# Fitting a helical minibinder to a DUF305 protein

A helical protein surface that mixes charged and nonpolar side chains poses two chemical problems at once. A binder has to cover the exposed hydrocarbon, and it has to accommodate the neighbouring acids, bases and amides, which give up their water at a cost. The target here, a DUF305 domain-containing protein from Alphaproteobacteria, presented such a surface.

Target sequence: MTTALGAALIVGTAVFAHDGQMHHLPTSSTTDNSFDAQMGRAMELMNRDMMVAPSGDPDRDFAAMMIPHHQGAVDMARIQLQFGKDPVLRRLAQGIIVEQLQEIDVMKRALTQLPAHLSQPTEPATFNLNHKDF

Starting minibinder, 85 residues: LRNVDKLSSPEDLLAVGRELHAELQEAAAAGLDDTDFYSEKMRLVRKLYRKARSLPDAEKNPIWAFIEASADIIEAESRAQDAKQ

Predicted starting complex, target first:
């Protein structure tokens, strides 16, 4: 599979070499980069990162859990683009990446706007739905 | 950049995709760490994706390579920003 590392003439594993870091791999004695192995590692990482301690604030807890959930979907979609051949599923994978990275950004920004010490889920929030992403 | 919402021609969408990717490459190479800049560019990549998905013969269209590469740059910068926290 070819990655867009600028003027990339050579196809292959350039994505792994591009960021200069080894991807997190299982502790197995073999380095298995098959589709199934990479999907399993993405699932394991996502599940681990979604195990957040409750804060008492549903807005904070939602974002804290959904950010790693979305990152897992992005990771799996990238693996699909590395191995998958079906044009419909490849386009869907591209969409998952683009849509869910943007949603991760929205959630991270929302977290910076939340009050630090006010966890009062007893009243519905009043919210204006006219934000610029819409 | 141009207003992506108004573009419908495949040639115009490809040109915007190429320009967006080049702009992101330059920002990353310069070490720009402006989170508002990357957030705005992510919104543009998403709009470009949504417009491009209706193109005929989409698998062969070069715009997808620009969309993927742009998203990769933005994700890498987001991860770098997380590491600074």
């Amino acid at each position: 599979m070819t990655t867009a590392l600028g003027a990339a003439l050579i196809v292959g594993t350039a994505v792994f070499a591009h960021d200069g870091q080894m991807h997190h791999l299982p502790t197995s004695s073999t380095t298995d980069n098959s589709f199934d192995a990479q999907m399993g590692r993405a699932m394991e990482l996502m599940n681990r990162d979604m195990m957040v301690a409750p804060s008492g604030d549903p807005d904070r807890d939602f974002a804290a859990m959904m950010i790693p959930h979305h990152q897992g979907a992005v990771d799996m979609a990238r693996i699909q683009l590395q191995f998958g051949k079906d044009p419909v599923l490849r386009r869907l994978a591209q969409g998952i990446i683009v849509e869910q990275l943007q949603e991760i950004d929205v959630m991270k920004r929302a977290l910076t706007q939340l009050p630090a010490h006010l966890s009062q889920p007893t009243e519905p929030a009043t919210f204006n739905l006219n934000h610029k992403d819409f | 950049l141009r207003n992506v919402d108004k573009l419908s021609s495949p040639e115009d969408l490809l040109a915007v995709g190429r320009e967006l990717h080049a702009e992101l490459q330059e920002a990353a190479a310069a070490g720009l760490d402006d989170t508002d800049f990357y957030s705005e560019k992510m919104r543009l990549v998403r709009k470009l994706y949504r417009k491009a998905r209706s193109l005929p013969d989409a698998e062969k269209n070069p715009i997808w390579a620009f969309i993927e590469a742009s998203a990769d740059i933005i994700e890498a910068e987001s991860r770098a920003q997380d590491a600074k926290q």

All structures and outcomes described here were predicted by computation, and none was measured in an experiment.

The starting binder met the target with its second and third helices. From helix 2, Met42, Val45 and Tyr49 lay around the target's Val98, while Arg46 and Arg50 paired with target Glu99 and Asp36 with target Arg109. From helix 3, Asp72 and Glu75 paired with target Arg78, and Asp82 with target Lys108. Each trial edited the best binder so far, called the current lead, and was compared with it.

## Trial 1: D82Q

D82Q gave a poorer predicted binder and was dropped. Near the end of binder helix 3, Asp82 had formed a salt bridge with the target's Lys108, whereas glutamine only grazed that lysine. An amide can form hydrogen bonds but carries no charge, so the lost attraction was the likely cause.

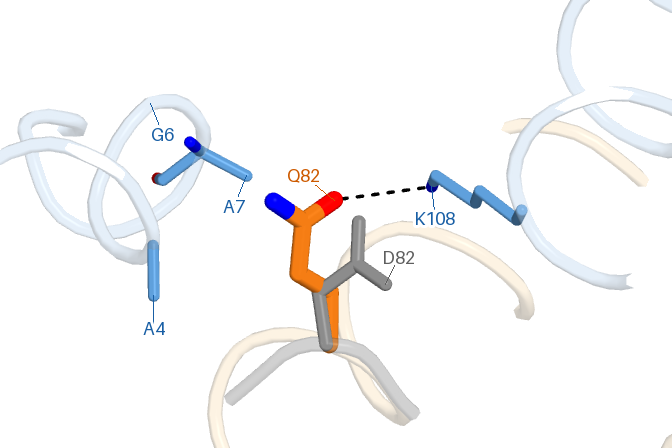
The D82Q edit, with the old side chain in gray, the new one in orange, and target residues including Lys108 in blue. Each close-up shows one of several predicted models, with close polar atoms joined by dashes; the description keeps to bonds found in a majority of the models.

## Trial 2: E68D

With E68D, predicted binding was essentially unchanged, and the starting design remained the current lead. Glu68 on binder helix 3 had rested against target Leu81. The shorter aspartate instead hydrogen-bonded to target Gln94, and binder Arg53 came to lie against target Arg91. The old and new contacts appeared to be of similar worth.

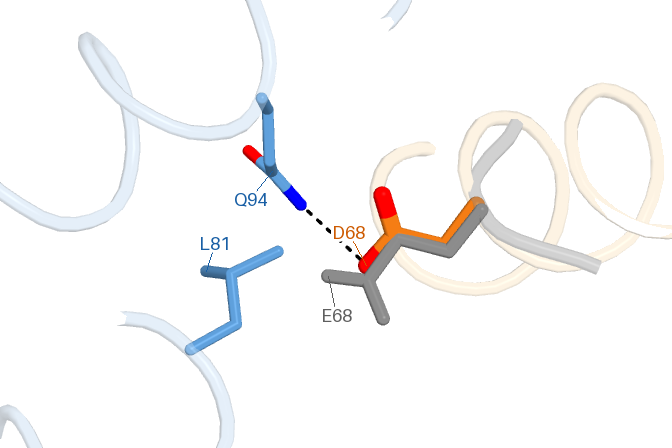
E68D beside the target's Leu81 and Gln94.

## Trial 3: R43E/A69V

The predicted effect of R43E/A69V was negative, so neither edit was kept. Arg43 on binder helix 2 had leaned on target Gln102, which the glutamate scarcely reached. Position 69 on helix 3 made no lasting target contact as alanine or valine. The binder shifted on the target, but the charge reversal could not be separated from the addition of valine, whose branching suits helices less well.

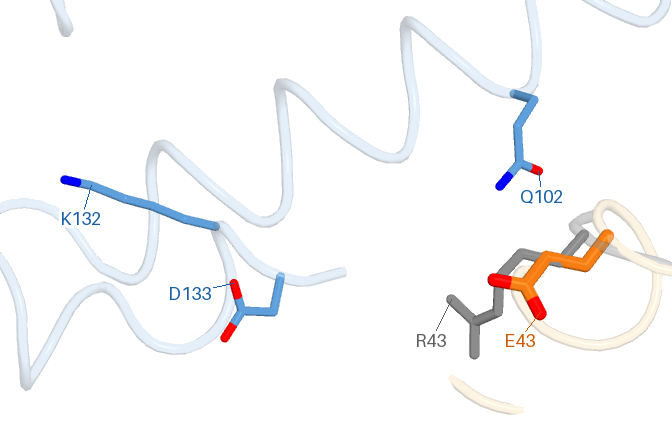
R43E with target residues Gln102, Lys132 and Asp133.

## Trial 4: A71Q

A71Q was expected to reduce affinity greatly and was discarded. Ala71 on binder helix 3 had lightly touched the target's Arg78, Ile97 and Leu101. With glutamine there, the binder could not be placed reliably. One plausible reading was that a polar amide fitted badly into this largely nonpolar spot, where it would lose water without finding good hydrogen-bond partners.

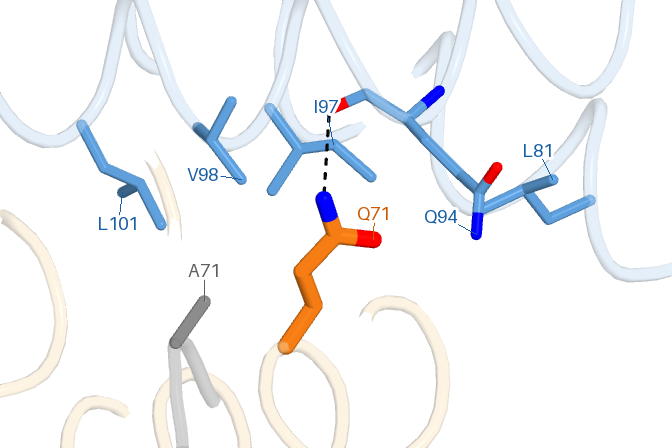
A71Q among target residues including Ile97, Val98 and Leu101.

## Trial 5: R43H

R43H left predicted binding about the same and was not adopted. Histidine gave up the contact that binder Arg43 had made with target Gln102 and found no steady replacement. The arginine's packing therefore seemed to contribute little, although this did not show whether an acid would be tolerated in its place.

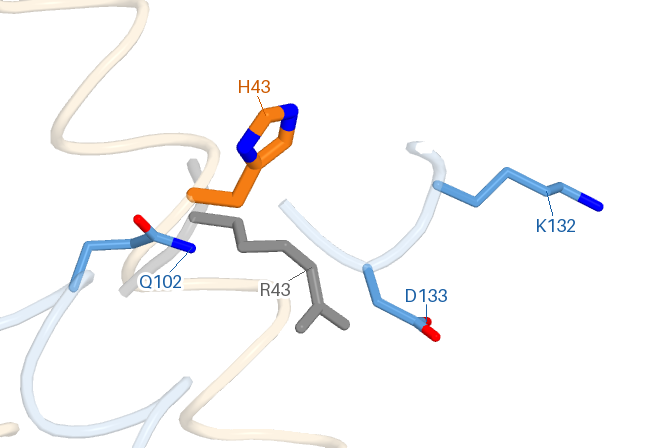
R43H near the target's Gln102, Lys132 and Asp133.

## Trial 6: A71L/S78A

A71L/S78A produced a better predicted binder, which became the current lead. On binder helix 3, Leu71 packed against target Leu101, which alanine had only brushed, while Ala78 gave up the serine's hydrogen bond to target Lys108.

Nearby contacts adjusted. Binder Tyr49 gained a hydrogen bond to the backbone of target Gly95, and binder Trp64 moved from target Arg91 to Val98. The binder's Val45 eased away from target Val98, and its Glu75 lost a hydrogen bond to target Gln71. Leucine filling a nonpolar gap was an attractive explanation, particularly given the contrast with glutamine, but neither edit was tested alone.

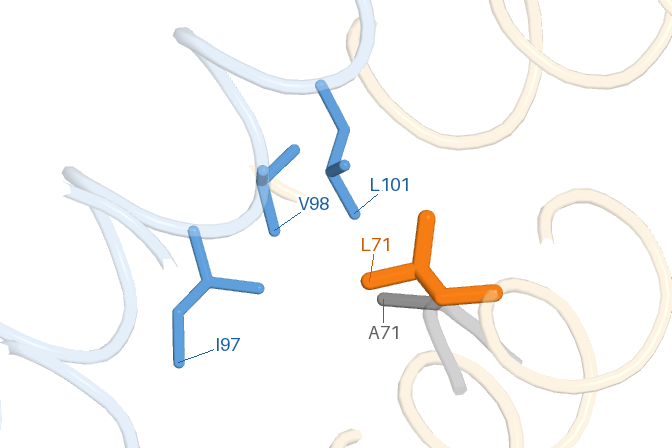
A71L with the target's Ile97, Val98 and Leu101.

## Trial 7: R50M/E75R

Predicted binding was sharply reduced by R50M/E75R, and the pair was rejected. In the current lead, Arg50 on helix 2 paired with target Glu99, while Glu75 on helix 3 paired with target Arg78 and lay against target Leu101. The variant yielded no trustworthy bound arrangement. Both edits removed a salt-bridge partner, and Arg75 might also have been repelled by target Arg78, but this trial alone could not divide the blame.

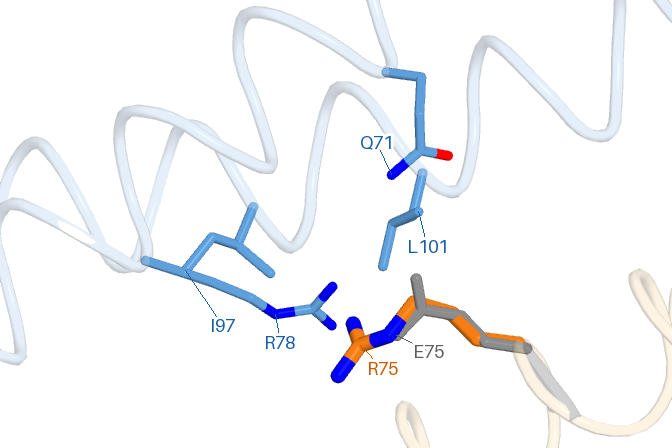
E75R overlaid on the earlier design's pose, with target Gln71, Arg78, Ile97 and Leu101.

## Trial 8: E75R/D82E

E75R/D82E made a far poorer predicted binder, leaving the current lead in place. The binder adopted a different pose, and the salt bridges from these positions to target Arg78 and Lys108 disappeared. Its Arg75 instead paired with target Asp49 and lay against target Arg48, while its Glu82 had no stable partner. Two large losses now shared E75R, which cast suspicion on that charge reversal without isolating it.

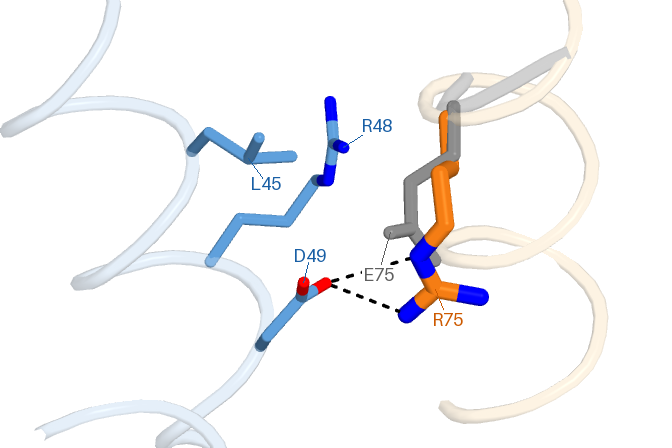
E75R near target Leu45, Arg48 and Asp49, with the old binder overlaid on the new pose.

## Trial 9: V45M

V45M had a strongly negative predicted effect and was set aside. At this position on binder helix 2, both valine and methionine only skimmed target Val98. Elsewhere, binder Tyr49 switched its hydrogen bond from the backbone of target Gly95 to that of Arg91. Binder Trp64 moved from target Val98 to Arg91, and binder Leu71 from target Leu101 to Ile97. The longer side chain may have disturbed how the helices sat, though its own contacts did not explain so large a loss.

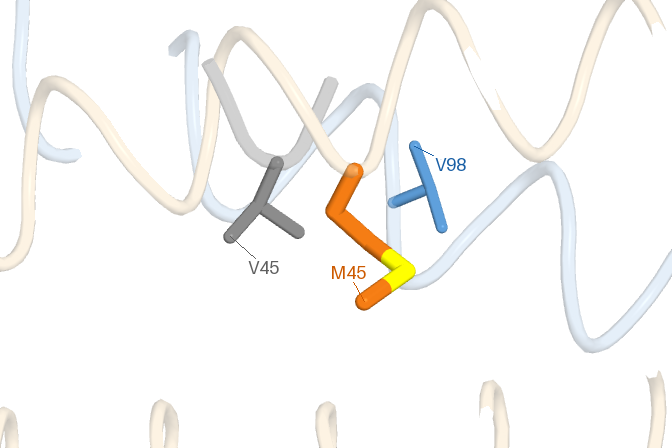
V45M next to the target's Val98.

## Trial 10: L71P

L71P was expected to reduce affinity severely, so leucine stayed. Binder Leu71 had packed against target Leu101, and the proline variant could not be positioned with confidence. Proline lacks the backbone NH needed for helical hydrogen bonding, so it probably distorted helix 3 as well as removing the leucine's nonpolar surface.

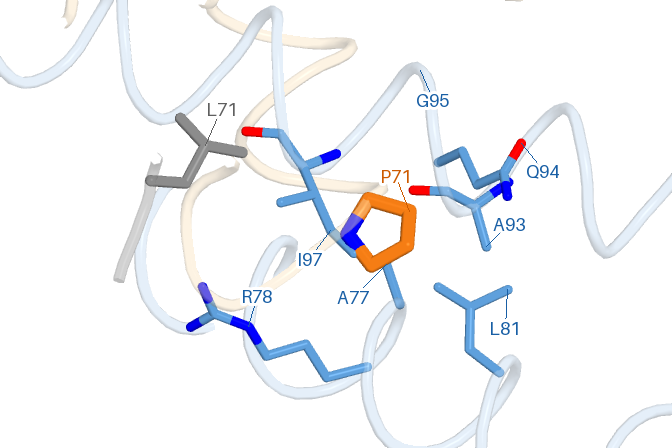
L71P overlaid on the earlier design's pose, with target residues including Arg78, Leu81, Gln94 and Ile97.

## Trial 11: R50Q/E75D

With R50Q/E75D, predicted binding was reduced, and neither edit was carried forward. Binder Gln50 replaced the salt bridge to target Glu99 with a hydrogen bond. Binder Asp75 still paired with target Arg78 and touched target Leu101. The binder's Arg46, Leu71 and Arg79 even gained contacts with the target's Gln102, Val98 and Asp75, respectively. These contacts did not account for the decline. The shorter acid might have paired with poorer geometry, but either edit could have been responsible.

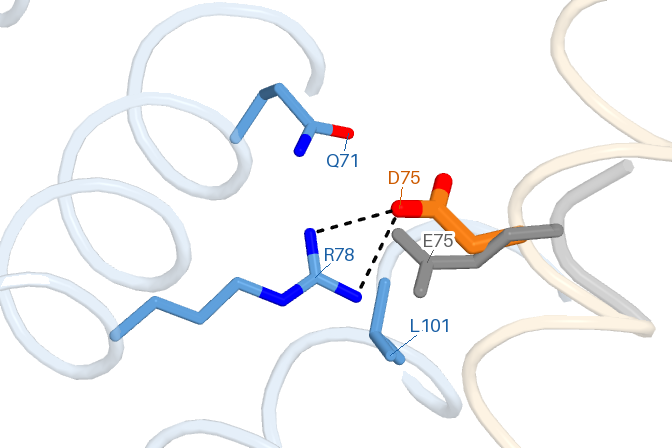
E75D with the target's Gln71, Arg78 and Leu101.

## Trial 12: E75A

E75A yielded a much poorer predicted binder and was dropped. Alanine still touched target Arg78 but could not form a salt bridge. Farther away, binder Asp36 and Ser39 lost their polar links to target Arg109. The binder's Tyr49 moved its hydrogen bond from target Gly95 to the Arg91 backbone, while its Trp64 and Glu68 settled against target Arg91 and Leu81, respectively. This single edit isolated the importance of binder Glu75 and suggested that it helped hold the wider interface in register.

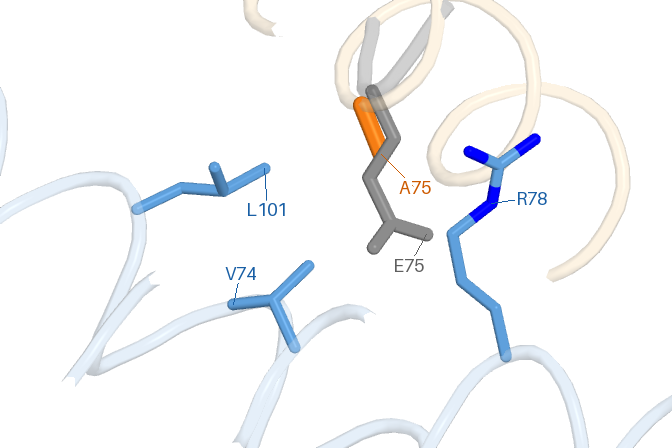
E75A near target Val74, Arg78 and Leu101, with the old binder overlaid on the new pose.

## Trial 13: E59S

The predicted effect of E59S was strongly negative, and glutamate was retained. Glu59, early in binder helix 3, had no persistent target contact in the current lead, yet the serine variant gave no reliable complex. The contacts offered no explanation. Serine's weaker preference for helices or the loss of a negative charge might have mattered.

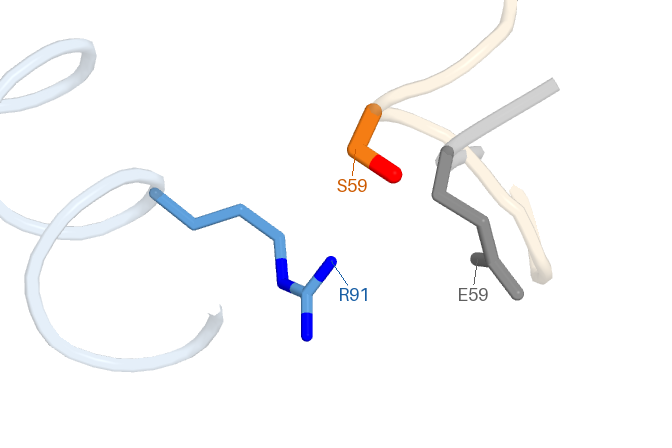
E59S overlaid on the earlier design's pose, with the target's Arg91.

## Trial 14: K60Y

K60Y improved predicted binding and joined A71L/S78A in the current lead. Lys60, early in binder helix 3, had made no steady contact, whereas tyrosine packed against the target's Arg91 and Gln94. Binder Asp57 also gained a salt bridge to that arginine. An aromatic ring offers a broad face to flat guanidinium and amide groups, and removing a positive charge near target Arg91 may have helped as well.

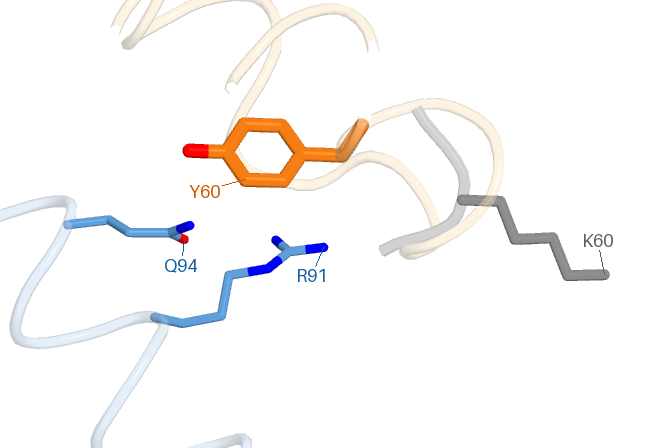
K60Y beside target Arg91 and Gln94, with the old binder overlaid on the new pose.

## Trial 15: R50M

R50M was expected to enhance affinity and was added to the current lead. On binder helix 2, methionine gave up the arginine's salt bridge and barely reached target Glu99, while binder Ser39 stopped packing against target Arg109. The contacts thus did not explain the gain. Binder Arg46 also paired with target Glu99, so a second arginine may have been redundant and repelled by its basic neighbours. The result further implicated E75R in trial 7, although the current lead had changed since then.

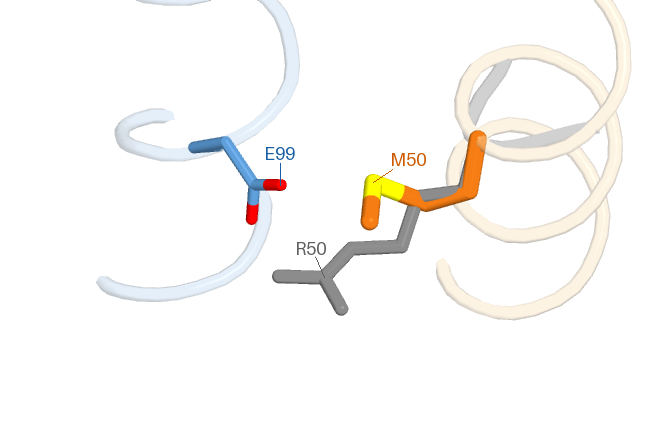
R50M beside target Glu99, with the old binder overlaid on the new pose.

## Trial 16: D36R/R53E

D36R/R53E greatly reduced predicted binding and was rejected. The edits lay at opposite ends of binder helix 2. Arg36 lost the aspartate's salt bridge to target Arg109, and Glu53 only grazed target Arg91, with which Arg53 had shared a backbone hydrogen bond. The binder shifted, bringing its Arg43 close to the similarly charged target Arg109. Either reversal, or both, could have unseated the helix.

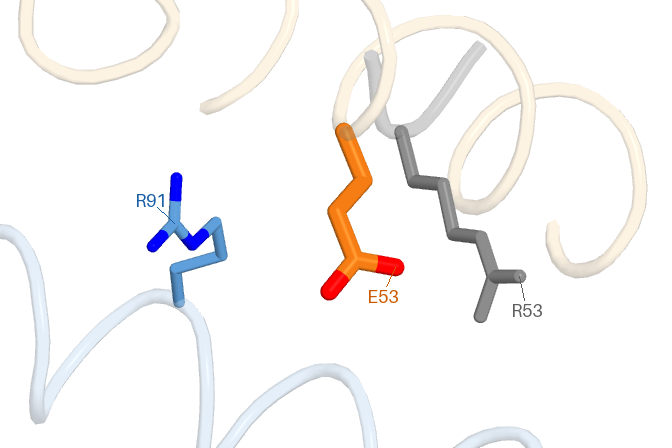
R53E near the target's Arg91.

## Trial 17: P56F

P56F gave a far poorer predicted binder and was not kept. Pro56 sat in the loop between binder helices 2 and 3, just brushing target Arg91. With phenylalanine, no dependable placement emerged. Proline restricts backbone rotation, so it may have been shaping the loop in a way that the larger nonpolar residue could not.

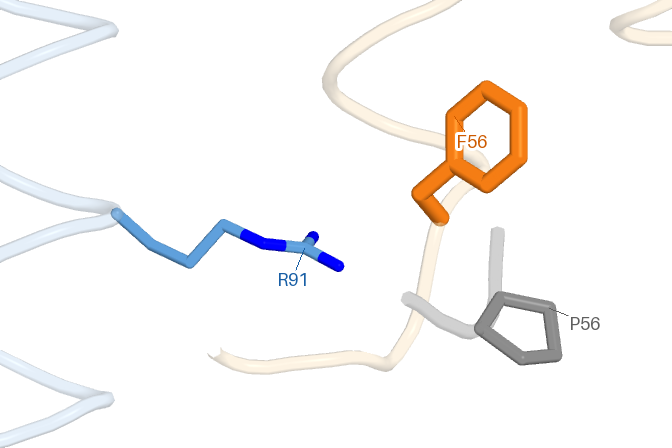
P56F overlaid on the earlier design's pose, with target Arg91.

## Trial 18: P56Q

For P56Q, the predicted effect was strongly negative, and proline stayed. Glutamine made no lasting target contact. On either side of it, binder Leu55 lost a backbone hydrogen bond with target Arg91, and binder Asp57 lost its salt bridge to the same residue. Binder Arg43 also lost a backbone hydrogen bond with target Gln102, and new contacts from binder Tyr49 to target Arg91 and Gln94 did not compensate. Since aromatic and polar replacements both fared badly, proline probably served to position its neighbours.

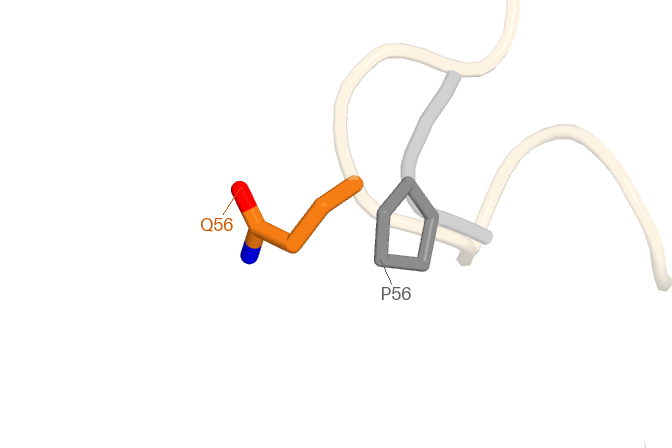
The P56Q edit, with no target residue close enough to be drawn.

## Trial 19: Q85T

After Q85T, predicted binding was effectively unchanged, and the current lead stood. The binder's C-terminal residue had no steady target contact as either glutamine or threonine. Binder Ser39 regained packing against target Arg109, while binder Arg43 lost its backbone hydrogen bond with target Gln102. The neutral outcome was consistent with a polar exchange outside the interface.

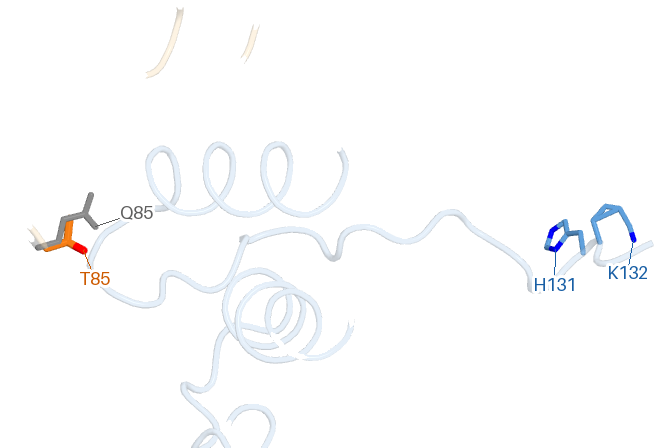
Q85T with the target's His131 and Lys132.

## The final design

The best design overall carried R50M/K60Y/A71L/S78A. It was a far better predicted binder than the starting design, and its interface was modelled with confidence.

Final sequence: LRNVDKLSSPEDLLAVGRELHAELQEAAAAGLDDTDFYSEKMRLVRKLYMKARSLPDAEYNPIWAFIEASLDIIEAEARAQDAKQ

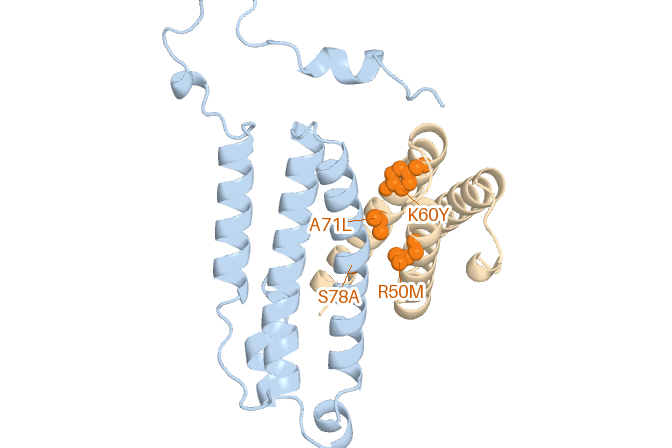
The whole final complex, with the target in pale blue, the binder in pale orange, and side chains that differ from the start as orange spheres.

## What this target wants from a binder

The predictions favored a nonpolar centre, with the binder's Met42, Tyr49, Trp64 and Leu71 covering the target's Val98 and Leu101. Leucine at binder position 71, introduced together with Ala78, suited this patch, whereas glutamine and proline did not. At binder position 45, valine was strongly preferred to the longer methionine.

Around that centre, the predictions favored acids facing the target's bases. The clearest cases were binder Glu75 against target Arg78 and binder Asp82 against target Lys108. Binder Asp36 against target Arg109 fitted the pattern but was changed only in a paired edit. The target's Glu99 appeared adequately served by binder Arg46, with methionine preferred to another arginine at position 50.

Near the target's Arg91 and Gln94, the favored binder had an aromatic Tyr60 and an acidic Asp57, and it retained Pro56 and Glu59 despite their limited contact with the target. The changes to avoid, according to the predictions, were neutralizing or reversing the paired acids, putting a polar or helix-breaking residue at position 71, and replacing the loop proline.